Designing a minibinder for a Penicillium cell wall galactomannoprotein

The target is a cell wall galactomannoprotein from Penicillium, or possibly one domain of it: MQFKLSTIVGLLAVASPALAVDAVSRIDGFTVLAKDVQTTANSIELTNALSKASDTIDRFYKLHNAERLAKNDLARKGEALAADQQQAACNSFTNYASAATDMLNTVKEKQVDVELVGKGYQMAAHLRALEGVNDDFADLLTELLAPSCGSSLADTIKDLDKLLTSTKKAYTYGLP

The starting binder has 66 residues: MKLTPGEKNVIKIIGKQMKELTDYAKKKLEKSPENPIEVFKEIDSKFKKRKDDNAKALEKIAKAHQ

In silico complex, binder last:
């Protein structure tokens, strides 16, 4: 029963431009959210650290929640993408990985200020949540996009996951 | 920034208080890993005055060096 037709459900969706646009649009949305997190985190100074760390954490939540929702929506549809749609999504994910890298480096740079205002444990919890949902989303993307961008996608996922894990661990009171 | 001995001591005390908060929060999160938002709300409420006072002290120190 593997490809049969769920099959039924997937007949139009396999060919559907709406699914392809949705994946690219969702991933480009992660890029916007990651840049918003980075900008807010970059504004953290001792003069504003409690409020700006809180704002940064709220925006961080929006990012990993958006990834979780996108993963669930795309997994529910369960269909292959055309090759050009796969390539567009690969390019979008590469852009996201770049923005997320900048975000994570900024969050790491601000660690002392965030911890001095008692928000370090919340940041670590959100980094763990992003790590988990990014692993799940990356598994889905590997399945959907591997024909067009296989090893390049795998390297990008690996590098981002490594930085996520190291950023989580850099926070003094991170969760396992 | 070049801190006075008094300013360094304030930051050290704040760091110890925030470590205590974090150790308490970590314990709660280990017991309720599926409900982190409720733990955040509990911790924010329990330590609100201390966090607000510490944030004001940090702001005062930072402004003295602008």
């Amino acid at each position: 029963m593997q490809f049969k037709l769920s099959t039924i459900v997937g007949l139009l969706a396999v060919a559907s431009p709406a699914l392809a646009v949705d994946a690219v649009s969702r991933i480009d949305g992660f890029t916007v959210l990651a840049k918003d997190v980075q900008t807010t985190a970059n504004s953290i100074e001792l003069t504003n650290a409690l409020s700006k760390a809180s704002d940064t954490i709220d925006r961080f939540y929006k990012l990993h929640n958006a990834e979780r929702l996108a993963k669930n929506d795309l997994a529910r549809k369960g269909e292959a993408l055309a090759a050009d749609q796969q390539q567009a999504a690969c390019n979008s994910f590469t852009n996201y990985a770049s923005a997320a890298t900048d975000m994570l480096n900024t969050v790491k740079e601000k660690q002392v200020d965030v911890e001095l205002v008692g928000k370090g444990y919340q940041m670590a919890a959100h980094l763990r949540a992003l790590e988990g949902v990014n692993d799940d989303f990356a598994d889905l993307l590997t399945e959907l996009l591997a024909p067009s961008c296989g090893s390049s996608l795998a390297d990008t996922i690996k590098d981002l996951d490594k930085l996520l894990t190291s950023t989580k661990k850099a926070y003094t009171y991170g969760l396992p | 920034m070049k801190l006075t001995p008094g300013e360094k001591n304030v930051i050290k005390i704040i760091g110890k208080q925030m470590k205590e908060l974090t150790d308490y929060a970590k314990k709660k999160l280990e017991k309720s890993p599926e409900n982190p938002i409720e733990v955040f709300k509990e911790i924010d409420s329990k330590f609100k005055k201390r966090k607000d006072d510490n944030a004001k002290a940090l702001e005062k120190i930072a402004k003295a060096h602008q």

The site includes target L46, T47 and L50 and the mostly helical stretch from E115 to H126. The binder meets it with two helices. I11, I14 and M18 on the first and L58 on the second gather around target L116, while binder L21, A25, F40 and I43 surround target Y121. Binder D44 forms a salt bridge with target K119 and a hydrogen bond with Q122.

All structures and binding effects here are model predictions, and experiments might show something different. Each mutant is made from the best design so far and compared with it.

Is K26F a neutral change as far as predicted binding goes? No, it's beneficial. The lysine, on the first helix, has no lasting contact with the target, whereas phenylalanine lies against target Y121, A124, T172 and Y173. Its ring probably covers a largely nonpolar patch that a charged side chain suits poorly. Elsewhere, binder K51 picks up target G118 and binder M18 loses V117. The swap is kept.

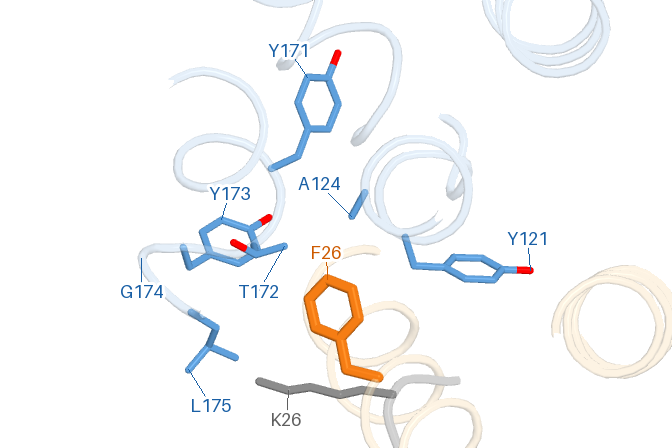
K26F beside target Y121, A124, T172 and Y173, with the old side chain gray, the new one orange and target residues blue. Each close-up shows one of several predicted models, with close polar atoms joined by dashes; some don't hold up in repeat predictions, and the text doesn't count them.

Is predicted binding gained or reduced with G15A, A25G and A62G? Gained. On the first helix, position 15 only grazes target L116 before and after, and position 25 eases away from Y121. On the second, position 62 trades its contact with target L46 for a light touch on L46 and T47. Meanwhile binder M1, M18 and L21 gain contacts with target L46, V117 and G118, respectively. Trimming side chains may let the helices settle closer, though this mutant cannot divide the credit. All three swaps are carried forward.

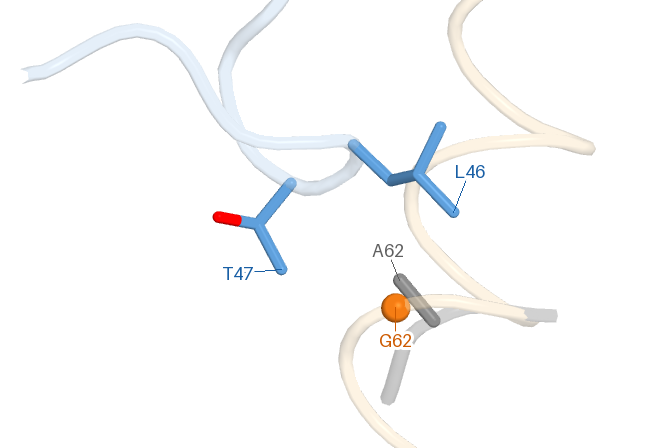
A62G with target L46 and T47.

How would you describe the impact of R50V on binding? Strongly negative, the model predicts. The binder's arginine, on the second helix, has no stable target contact, yet with valine the binder can no longer be placed reliably. The contacts don't explain this, although valine's poor fit to helices could contribute.

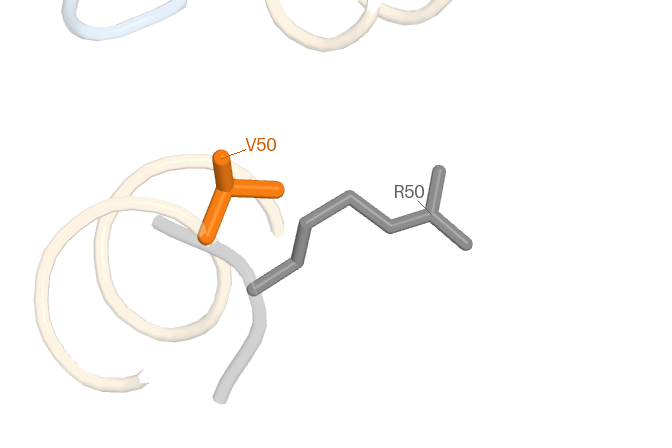
R50V overlaid on the earlier design's pose, with no target residue near enough to draw.

Are F40I, K51L and G62I together neutral for predicted binding? No, they're detrimental. All lie on the second helix. Binder F40 spans target Y121, Q122, A125 and H126, but isoleucine reaches only Q122. Leucine at 51 removes a positive charge near target K119 and meets L50, and isoleucine at 62 presses on target L46 and T47. However, binder M1 loses target L46, and I11 and I14 lose L116. The losses seem to outweigh the gains.

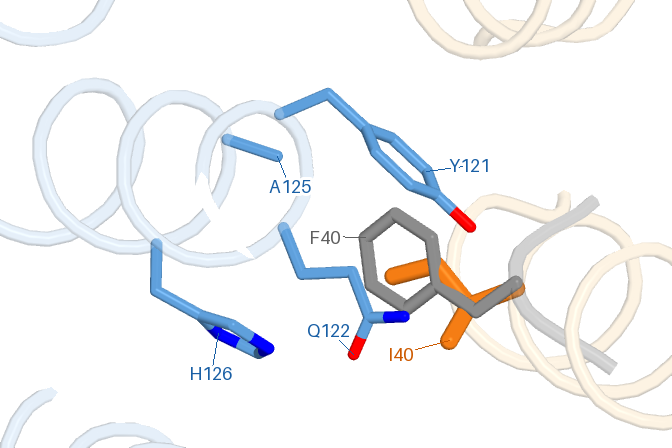
F40I with target Y121, Q122, A125 and H126.

Is binding expected to be gained or reduced with F40Q? Sharply reduced. Glutamine keeps only the contact with target Q122, giving up Y121, A125 and H126. This lone swap suggests that the spot needs a broad, nonpolar ring, which a flexible polar side chain cannot replace.

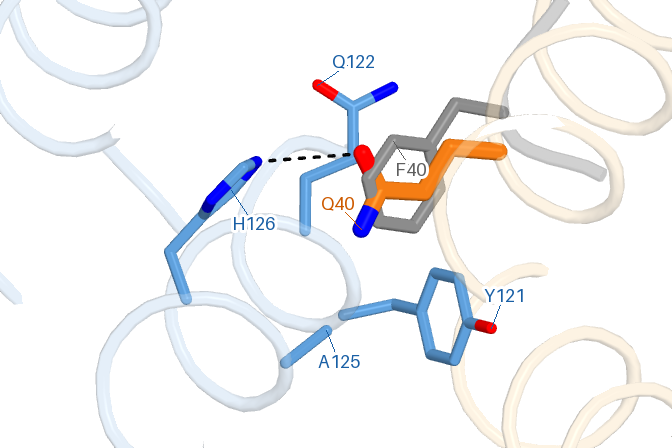
F40Q with target Y121, Q122, A125 and H126.

What impact do F26S and I43L have on modelled binding? Negative, most likely. Binder F26 covers target Y121, A124 and T172, while serine merely brushes Y121. Position 43, on the second helix, contacts Y121 with either side chain. Losing the ring is the likelier cause, given what adding it achieved.

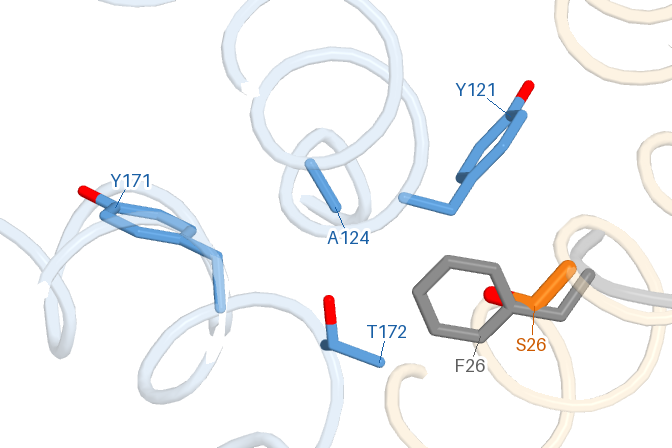
F26S with target Y121, A124, Y171 and T172.

Is combining I11L, A15Y and L58E a neutral change? No, it's predicted to be very detrimental. Beforehand, binder I11 rests on target L116, A15 skims it, and L58 bridges L46 and L116. The mutant has no trustworthy pose, so its contacts are unknown. A charge between those leucines could be costly, as could a bulky tyrosine beside them.

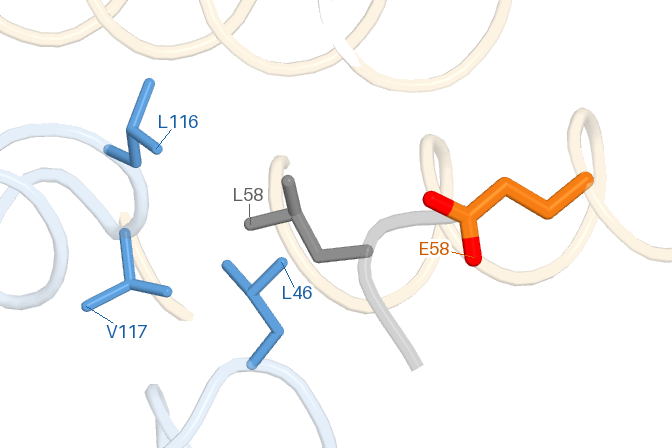
L58E overlaid on the earlier design's pose, with target L46, L116 and V117.

Is predicted binding gained or reduced with A15M and L58W? Greatly reduced. Both swaps enlarge side chains facing target L116, and the model can no longer settle on an arrangement. Both new residues are hydrophobic, so crowding is a plausible cause, though either could be responsible.

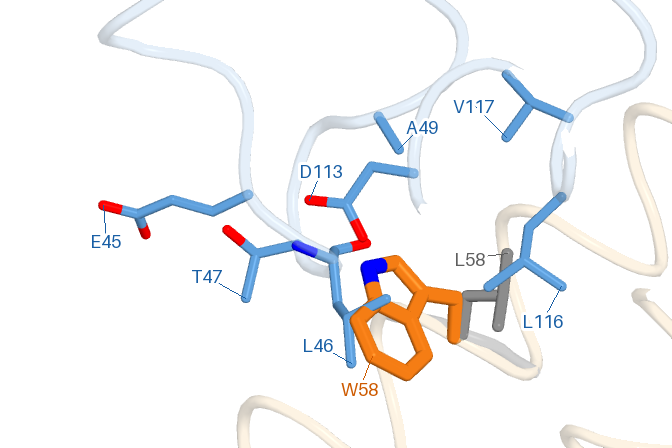
L58W overlaid on the earlier design's pose, with target residues including L46, T47, L116 and V117.

How would you describe the computed impact of L21F and L58F? Strongly negative. Binder L21, on the first helix, sits against target G118 and Y121, and L58 against L46 and L116. With rings in both places, no dependable pose emerges. One or both spaces may be too snug for phenylalanine.

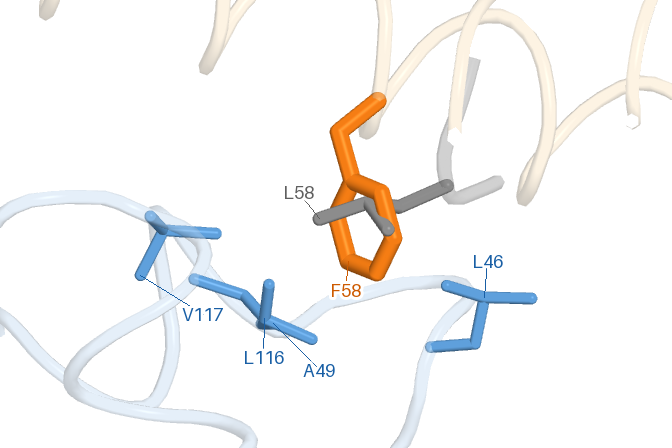
L58F with target L46, A49, L116 and V117.

Is G62A neutral as far as predicted binding goes? No, it's detrimental. Restoring alanine firms up the contact with target L46, and binder K51 gains a hydrogen bond to the backbone of target G118. But binder M1, I11 and L21 lose target L46, L116 and G118, respectively. Even a methyl group here seems to shift the binder, which suggests that glycine contributed to the earlier gain.

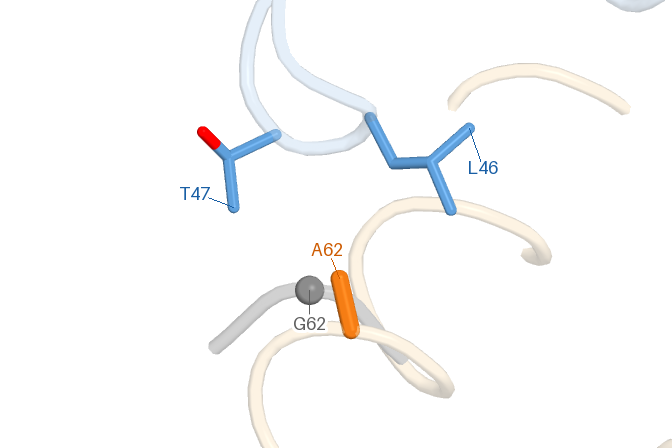
G62A with target L46 and T47.

Is binding gained or reduced with L29M, D44L and E59I? Heavily reduced, in the prediction. Binder L29, on the first helix, adjoins target Y121. On the second, D44 pairs with target K119 and Q122, and E59 leans on T47. The mutant's placement is too uncertain to read. Leucine can make neither of the aspartate's polar bonds, so D44L is a natural suspect, but it isn't tested alone.

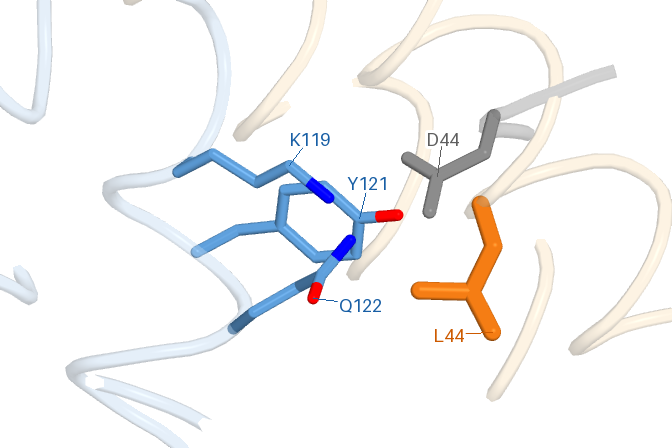
D44L overlaid on the earlier design's pose, with target K119, Y121 and Q122.

What is the expected impact of I14F, G25M and K51D? Very negative. Before the swaps, binder I14 contacts target L116, G25 lies just beside Y121, and K51 is near the similarly charged K119. Afterwards there is no reliable pose. Aspartate could in principle attract K119, but any benefit may be swamped by the added bulk at 14 and 25.

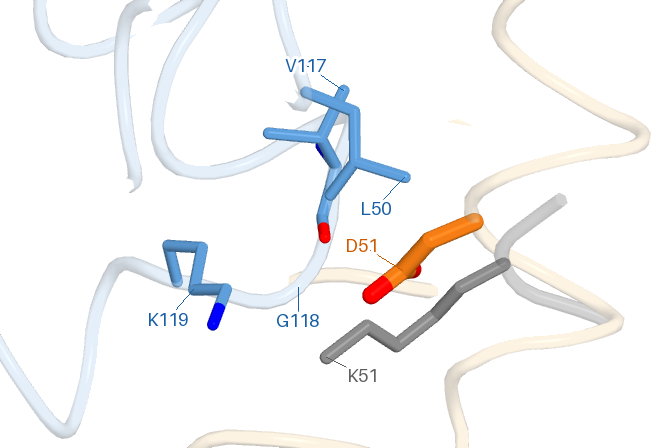
K51D overlaid on the earlier design's pose, with target L50, V117, G118 and K119.

Are I43V and S45N neutral for predicted binding? No, they're beneficial. Both are on the second helix. The smaller valine keeps the contact with target Y121, and position 45 has no persistent target contact either way. Valine might fit more comfortably, but the contacts don't reveal the reason. Both swaps join the best design so far.

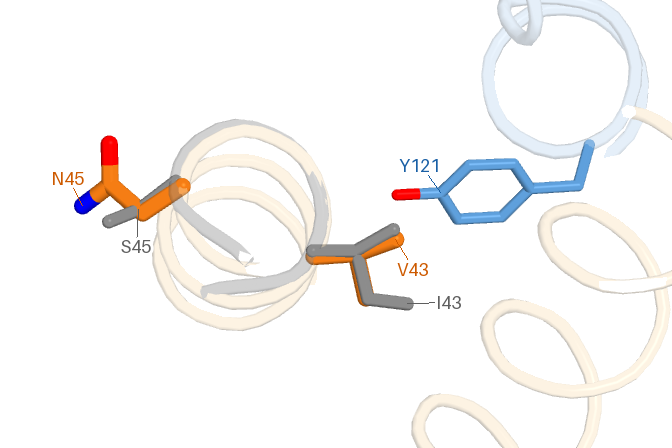
I43V and S45N with target Y121.

Is modelled binding gained or reduced with A15V, T22G and F40I? Reduced. Valine at 15 meets target L175 instead of grazing L116, and binder K19 gains hydrogen bonds to the backbone of target L175 and P176. Position 22, on the first helix, loses its faint contact with target E115 but still skims Y121. Isoleucine at 40 again holds only Q122, and the new contacts apparently fail to make up for the missing ring.

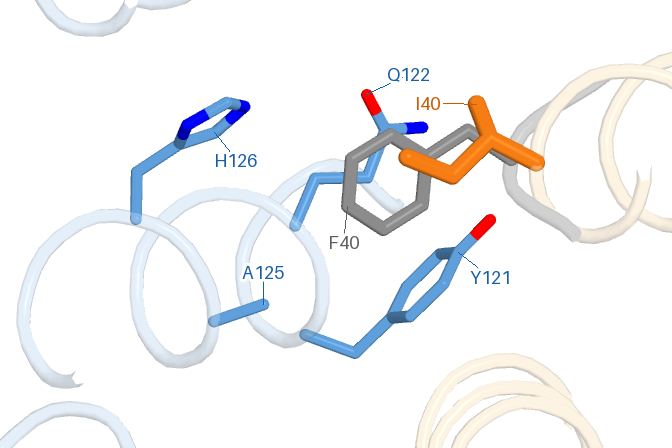
F40I with target Y121, Q122, A125 and H126.

How would you describe the impact of T22S and K48E on predicted binding? Negligible, most likely. Serine brushes target E115 and Y121 just as threonine does, and position 48, on the second helix, stays clear of the target with either charge. These peripheral positions seem tolerant. Neither swap is kept.

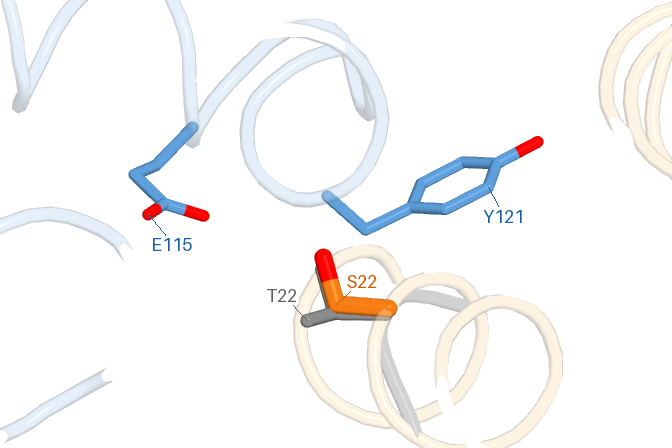
T22S with target E115 and Y121.

Is the pair I11M and M18F a neutral change? No, it's expected to weaken binding. On the first helix, position 11 still meets target L116, and position 18 still covers L116, V117 and G118. The unchanged partners leave the drop unexplained, though side-chain shape may matter here.

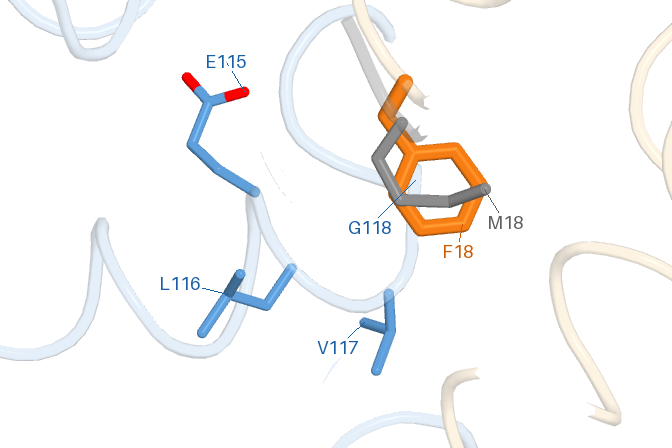
M18F with target E115, L116, V117 and G118.

Is predicted binding gained or reduced with A15L, L29E and K51L? Reduced. Leucine at 15 makes fuller contact with target L116. Glutamate at 29 leaves target Y121 for A125 and a salt bridge with R128. Leucine at 51 removes the charge near target K119 but only grazes L50, V117 and G118, and binder L58 loses target L46. An exposed salt bridge may be poor compensation for lost nonpolar contacts.

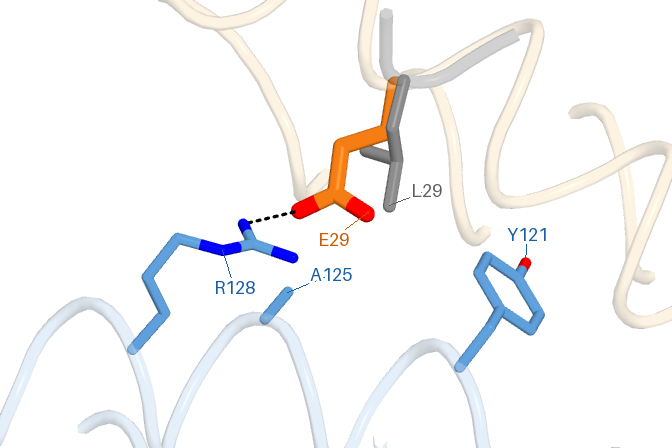
L29E with target Y121, A125 and R128.

The best design overall carries G15A, A25G, K26F, I43V, S45N and A62G. It is predicted to bind far better than the start, with a confidently modelled interface: MKLTPGEKNVIKIIAKQMKELTDYGFKKLEKSPENPIEVFKEVDNKFKKRKDDNAKALEKIGKAHQ

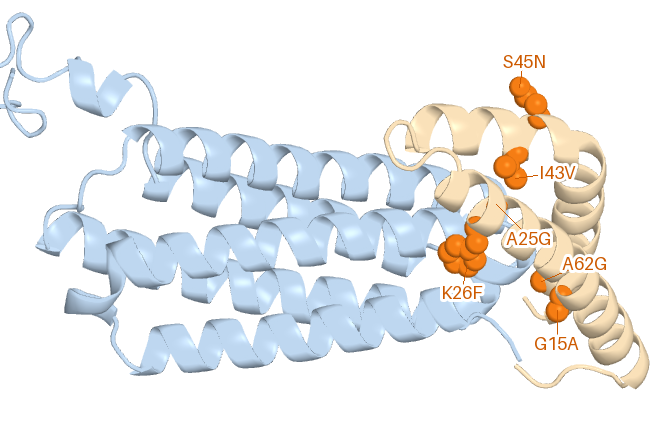
The final complex, with the target pale blue, the binder pale orange and side chains that differ from the start as orange spheres.

So what does this target want from a binder? The predictions favor a nonpolar collar around target Y121, with phenylalanines at binder positions 26 and 40 supported by L21, L29 and V43. Around target L116 and L46, they favor the moderately sized I11, I14, M18 and L58, with glycine at 62. They also favor keeping binder D44 opposite target K119 and Q122, small residues at 15 and 25, and R50 despite its lack of contacts. The evidence is clearest at 26, 40, 50 and 62, where swaps are tested alone. Designs fare worse in the model when they give up either ring or add bulk or charge around target L116, even where new contacts appear.